The surface we are looking at belongs to a MaoC-like domain-containing protein from Clostridium. It is a stretch of strands and neighboring loops, where hydrophobic side chains lie among lysines and arginines, and a three-helix minibinder of 63 residues covers it.

Here is the target: MIDLFRAFATKDDFFYDGAFIAKVKYQRFQSKSDKETYKNEIIKSNRRLSVINCSGYVNNEVVETLTVYLMMNATVKEATQLESIKDVGTLWRNFSKKEIADFSHLTGDTNSIHLTENPVVQGLFILKELCDTSQTNEIEVKYVHPVYSGNPVYIKYEGNLIKGFSNGILCFKATLL

And here is the starting binder: MTEKEVREINKERSELPEQILDFMDNATEEEFQAILQGPNTKIEKAKQALQAINRFFKLMGML

This is the structural model for those sequences.
Amino acid sequence: MIDLFRAFATKDDFFYDGAFIAKVKYQRFQSKSDKETYKNEIIKSNRRLSVINCSGYVNNEVVETLTVYLMMNATVKEATQLESIKDVGTLWRNFSKKEIADFSHLTGDTNSIHLTENPVVQGLFILKELCDTSQTNEIEVKYVHPVYSGNPVYIKYEGNLIKGFSNGILCFKATLL
Amino acid sequence: MTEKEVREINKERSELPEQILDFMDNATEEEFQAILQGPNTKIEKAKQALQAINRFFKLMGML
């Protein structure tokens, strides 16, 4: 998983700066191998929108995939405060600045929105934590609002759908496949 | 703001990404590149997608 996230981040470092991840699709087909190689492929791209596919291979067979849907030119601002949703489920995670910085270092993600005094949690960090929590090999995550460091994240299960809330605001929806 | 108004905004915030993602998956190459022409594009799908993107960022305070 992490090596695949590094393959995503090894594109031109300025390509992803200020990007918002709107969706990720992740799938693993085989157990992790020490001989995995990785490729990063642009499926569609312009200066506003990109679809990027990263694949891990063993002997020309695909063993792991990540598809990332990017909306470009995001600038971090304080979100407009909305009335909180009260039925948000159970406490799941609170991401520290240190964890966010360590994850950026681990993956090579230099997007400036993760480096502010109130950093946005990486969409790929949320994906990793959801995969660890659910023990799934196939997941789709759609992001509807930034999760900020220091704000507890609550999750609510609706069948195979997981809704994530921070400050009573829906931030992401994950589908276990 | 009323509870009804909050629910409508939260619904819009949830639905706008679906609209944008559907465009990203289903747009032809011409439609996909036409969003760069801005609001004056003659391609209606690209115009609607651009409006959805701008509205989504405005609601997040990111525009």
């Amino acid at each position: 998983m992490i090596d695949l996230f590094r393959a995503f981040a090894t594109k031109d470092d300025f390509f992803y700066d200020g990007a918002f991840i709107a969706k990720v699709k992740y799938q693993r087909f085989q157990s992790k191998s020490d001989k995995e190689t990785y490729k990063n492929e642009i499926i569609k791209s312009n200066r506003r929108l990109s679809v990027i596919n990263c694949s891990g291979y063993v002997n020309n067979e695909v063993v792991e995939t990540l598809t990332v849907y990017l909306m470009m030119n995001a600038t971090v601002k304080e979100a407009t405060q909305l009335e909180s949703i009260k039925d948000v489920g159970t406490l799941w995670r609170n991401f520290s600045k240190k964890e966010i910085a360590d994850f950026s270092h681990l993956t090579g993600d230099t997007n400036s929105i993760h480096l502010t005094e109130n950093p946005v949690v990486q969409g790929l960090f949320i994906l990793k934590e959801l995969c660890d929590t659910s023990q799934t090999n196939e997941i789709e995550v759609k992001y509807v609002h930034p999760v900020y460091s220091g704000n507890p994240v609550y999750i609510k299960y609706e069948g195979n759908l997981i809704k994530g809330f921070s400050n009573g605001i829906l931030c992401f929806k994950a589908t276990l496949l | 703001m009323t509870e009804k108004e909050v629910r409508e905004i939260n619904k819009e915030r949830s639905e706008l990404p679906e609209q944008i993602l559907d465009f990203m998956d289903n747009a032809t190459e011409e439609e996909f590149q036409a969003i760069l022409q801005g609001p004056n594009t003659k391609i209606e799908k690209a115009k609607q997608a651009l409006q959805a993107i701008n509205r989504f960022f405005k609601l997040m305070g990111m525009l």

Every structure and outcome that follows is a computed prediction, untested by experiment. We compare each variant with the baseline, meaning the best design so far. I give binder residues by position and keep names like V144 for the target.

## Variant 1: positions 13 and 56

We begin with R to Y at position 13, in helix 1, and F to M at position 56, in helix 3. The arginine rests on H145, the phenylalanine on F20, M71 and V144. The modeled complex suggests that the pair greatly loosens binding, so we keep the starting design. The tyrosine grazes V144 and the methionine finds no steady partner, perhaps leaving a hydrophobic patch unfilled.

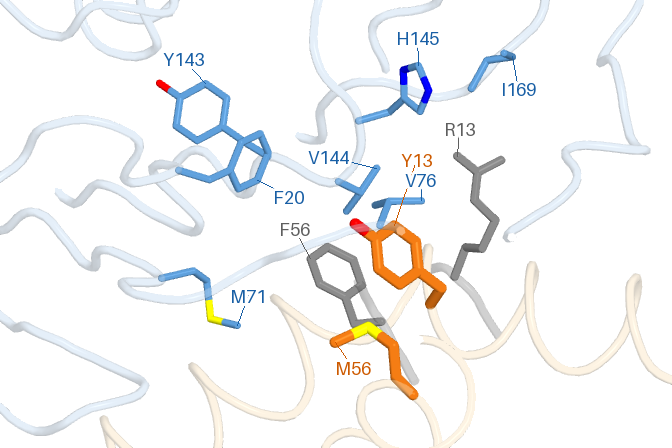
R to Y at position 13 and F to M at position 56, old side chains gray and new orange, with target residues including F20, M71 and V144 in blue. Throughout, dashed lines are the polar contacts of just the one model drawn; only those that persist from model to model count as bonds in the text.

## Variant 2: positions 13 and 24

Now take R to T at position 13, beside H145, with M to F at position 24, which lies against L49, V51 and Y69. Predicted affinity is diminished. The threonine touches V144 and the phenylalanine adds M71, but position 25 loses its contact with K44 and its packing against Y69. The bulkier ring may disturb its neighbor.

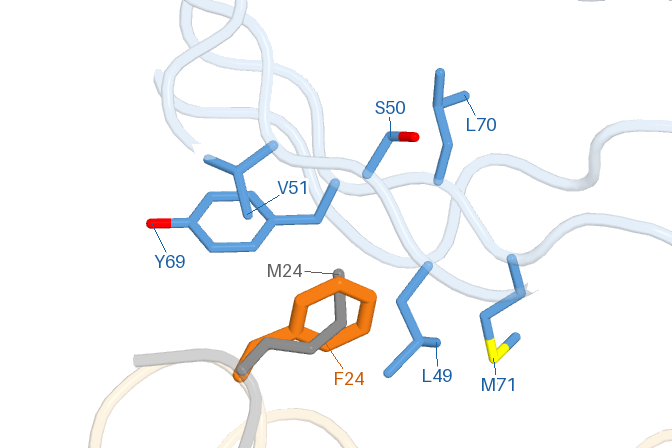
M to F at position 24, with L49, V51, Y69 and M71.

## Variant 3: positions 3 and 32

Next come E to K at position 3, which has no steady contact, and F to L at position 32, whose ring in helix 2 spans K44, S45, N46 and L49. This variant is predicted to bind far less tightly. It cannot be placed reliably on the target, so we can only suspect that the ring is missed.

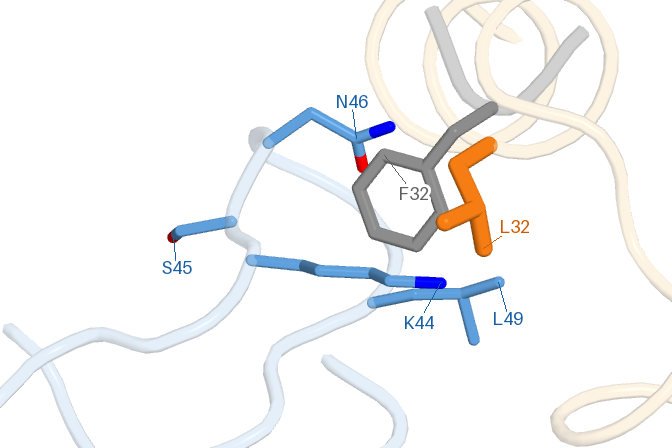
F to L at position 32, overlaid on the baseline pose beside K44, S45, N46 and L49.

## Variant 4: position 13

What about R to M at position 13 alone, again replacing the arginine on H145? It raises predicted affinity and becomes our baseline. The methionine reaches both V144 and H145, while position 10 picks up I169 and L170. A flexible, uncharged chain probably suits this partly hydrophobic spot.

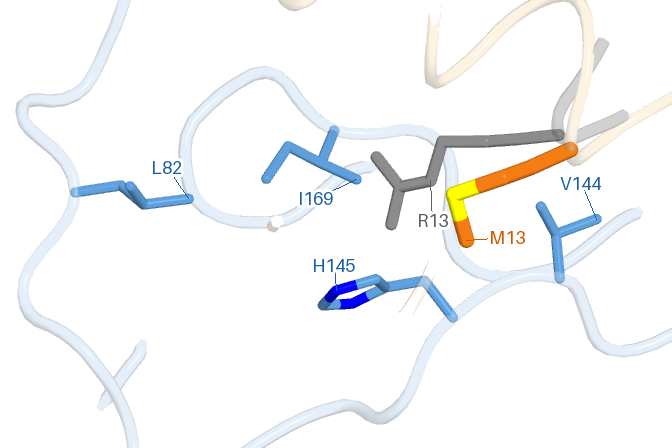
R to M at position 13, with V144, H145 and I169.

## Variant 5: positions 18 and 63

Here we have E to R at position 18, which forms salt bridges with K142 and K173, and L to A at position 63, the tail residue against H145 and I169. The computed result is a large loss of binding, with no dependable placement. Charge repulsion and lost tail packing are both plausible causes.

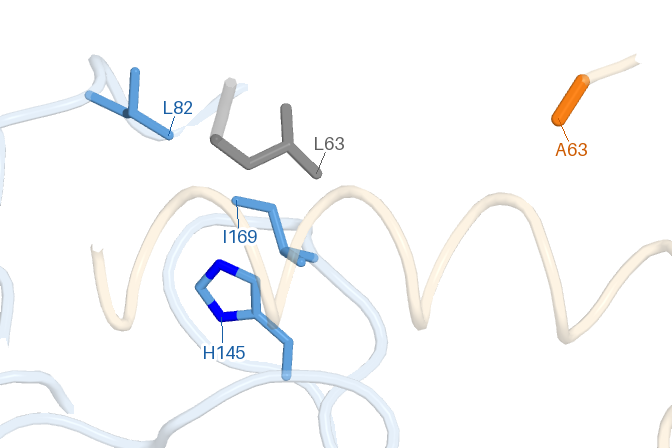
L to A at position 63, overlaid on the baseline pose beside L82, H145 and I169.

## Variant 6: positions 18 and 57

E to D at position 18, facing those same lysines, comes with F to E at position 57, which touches F20, M71, N73 and A74. Expected affinity roughly equals that of the baseline, which stays. The aspartate keeps the K142 bridge, and the glutamate forms one with R48, possibly offsetting the lost ring contacts.

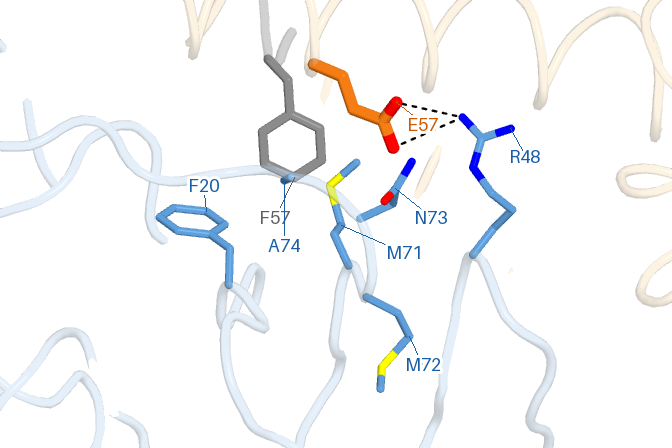
F to E at position 57, with F20, R48, M71, N73 and A74.

## Variant 7: position 23

Consider F to N at position 23, where helix 1 leans on L49. The modeled complex suggests much looser binding, and the binder's placement becomes uncertain. A small polar amide is probably a poor substitute for a ring against leucine.

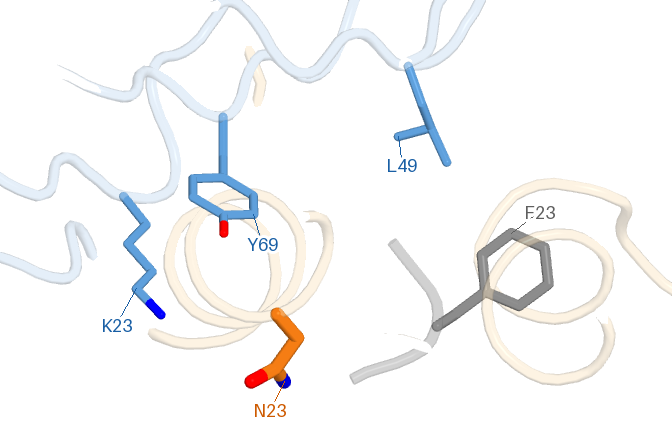
F to N at position 23, overlaid on the baseline pose beside target residues K23, L49 and Y69.

## Variant 8: position 56

F to V at position 56 changes only the ring against F20, M71 and V144. Predicted affinity falls. Valine just brushes M71, so it appears too short for this patch, hydrophobic though it is.

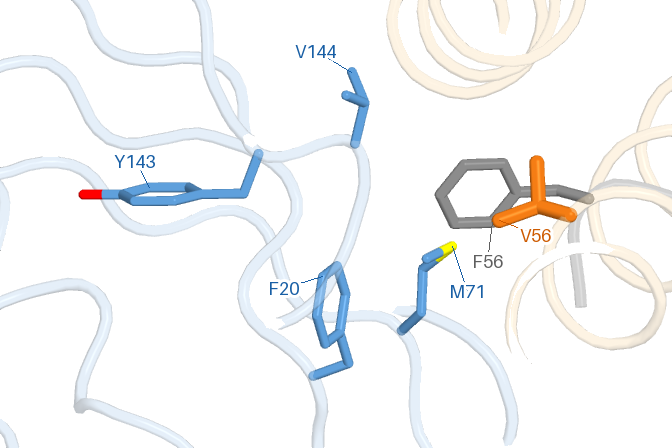
F to V at position 56, with F20, M71 and V144.

## Variant 9: position 53

Also in helix 3, I to H at position 53 replaces another partner of L49. This variant is expected to bind far less tightly. The histidine meets M71 instead, and position 35 loses N46 and R48, suggesting that the more polar ring shifts how the binder sits.

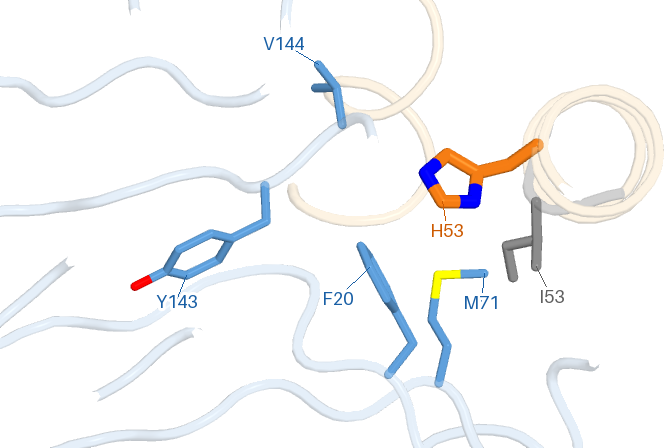
I to H at position 53, with the baseline binder overlaid on the new pose near F20, M71 and V144.

## Variant 10: positions 17 and 36

Now we pair P to L at position 17, which skims Y143, with L to N at position 36, which lies along N46, R47 and R48. Together they raise predicted affinity, and both enter the baseline. The leucine contacts A22, K142, Y143 and V144, while the asparagine hydrogen bonds to the R47 backbone. Either could explain the gain, and removing proline may also steady helix 1.

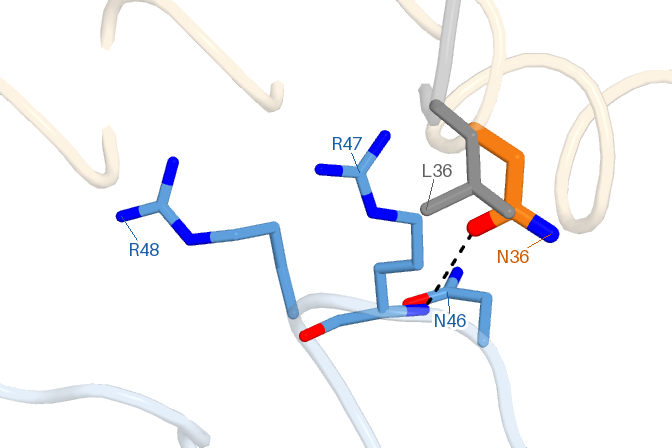
L to N at position 36, with N46, R47 and R48.

## Variant 11: positions 33 and 36

In helix 2, Q to D at position 33 and N to D at position 36 replace amides that bond to the backbones of S45 and R47, respectively. The predicted verdict on binding is a large loss. Position 36 gains a salt bridge with R47, but both hydrogen bonds vanish, probably because a charged aspartate side chain cannot donate one. Positions 53 and 54 also lose R48.

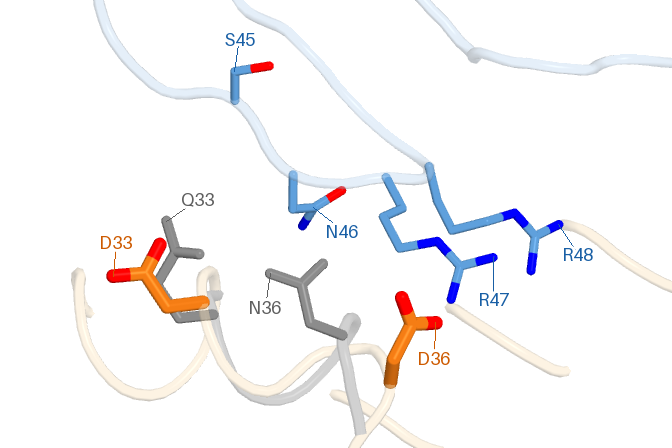
Q to D at position 33 and N to D at position 36, with S45 through R48.

## Variant 12: positions 3 and 36

Try E to R at position 3, now against I85, with N to E at position 36, against N46 and R47. Computed affinity about matches the baseline, so neither is kept. The arginine still touches I85. The glutamate makes both a salt bridge and hydrogen bonds with R47, so negative charge itself seems tolerable here.

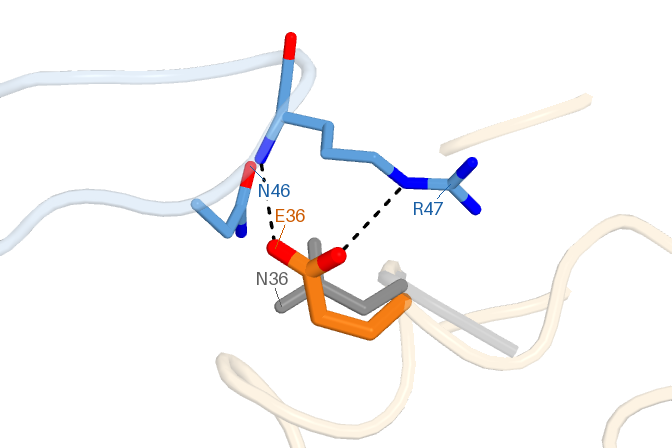
N to E at position 36, with N46 and R47.

## Variant 13: position 61

G to D at position 61 alters a residue whose backbone bonds to K77. The modeled complex suggests essentially unchanged binding, and the baseline stands. The bond disappears and the aspartate hardly reaches K77, so this contact probably contributes little.

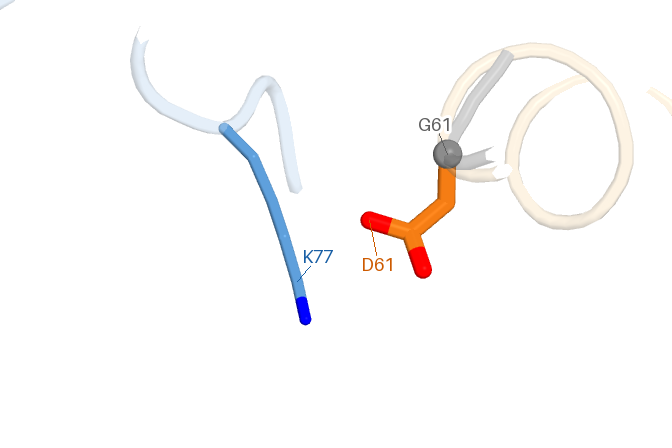
G to D at position 61, with K77.

## Variant 14: positions 13 and 56

M to L at position 13, on V144, accompanies F to V at position 56, on F20, M71 and V144. Predicted affinity is sharply diminished. The leucine keeps V144, but the valine has no lasting contact, and position 17 loses A22, K142 and Y143. Since valine alone hurt earlier, it likely explains part of this.

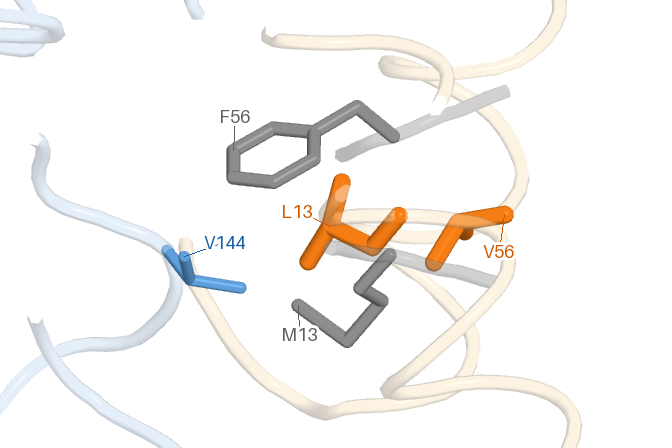
M to L at position 13 and F to V at position 56 near V144, with the baseline binder overlaid on the new pose.

## Variant 15: position 10

N to Q at position 10 lengthens an amide that touches I169 and L170 and bonds to the L170 backbone. This variant is predicted to bind about as tightly, and we keep the baseline. Glutamine makes the same contacts, so either length apparently fits.

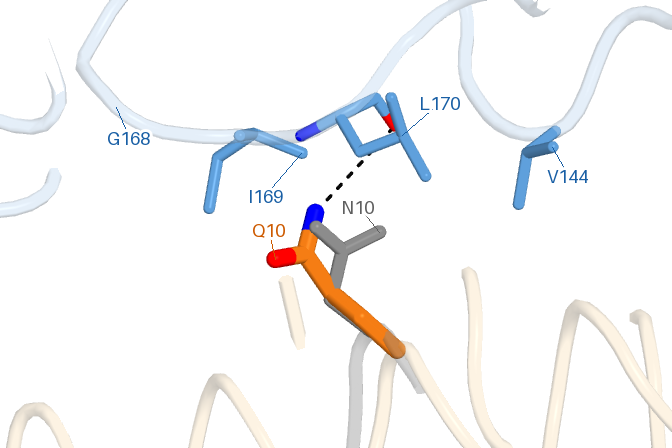
N to Q at position 10, with I169 and L170.

## Variant 16: positions 13 and 18

Take M to W at position 13, on V144, with E to K at position 18, the partner of K142 and K173. Against the baseline, these mutations lower predicted affinity. The tryptophan covers V144 and H145, but the lysine makes no stable contact, plausibly because like charges repel.

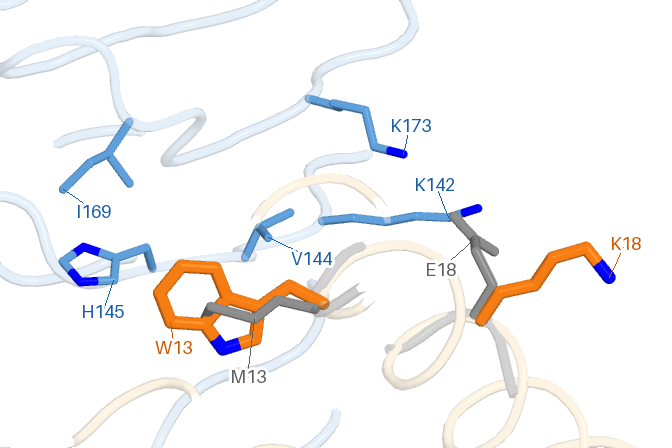
M to W at position 13 and E to K at position 18, with K142, V144, H145 and K173.

## What this surface asks for

The best design is variant 10, carrying R to M at position 13, P to L at position 17 and L to N at position 36. It is predicted to bind far better than the start.

Here is its sequence: MTEKEVREINKEMSELLEQILDFMDNATEEEFQAINQGPNTKIEKAKQALQAINRFFKLMGML

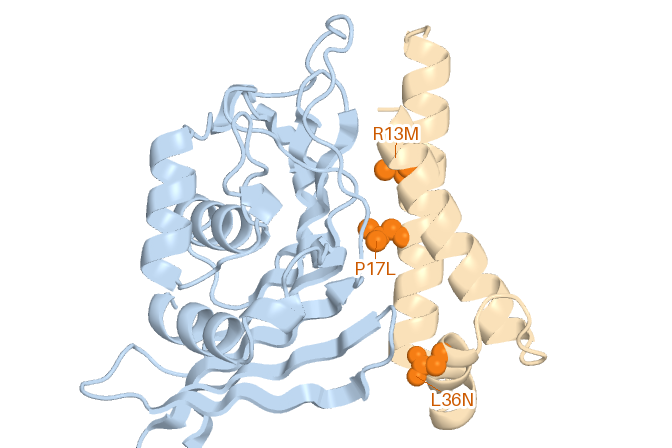
The whole complex, target pale blue and binder pale orange, with side chains that differ from the start as orange spheres.

The predictions favor a hydrophobic center: phenylalanine at position 56 against F20, M71 and V144, with phenylalanine at 23 and isoleucine at 53 against L49. Near V144 they favor methionine at 13. Phenylalanine at 32 and leucine at 17 also look useful, though that evidence comes from paired mutations.

Around this center, they favor an acid at position 18 facing the target's lysines, and side chains at 33 and 36 that can hydrogen bond to the backbone of S45 and R47. Positions 10 and 61 seem more forgiving. They argue against shrinking position 56, putting polar residues at 23 or 53, placing a positive charge at 18, or using aspartate at both 33 and 36.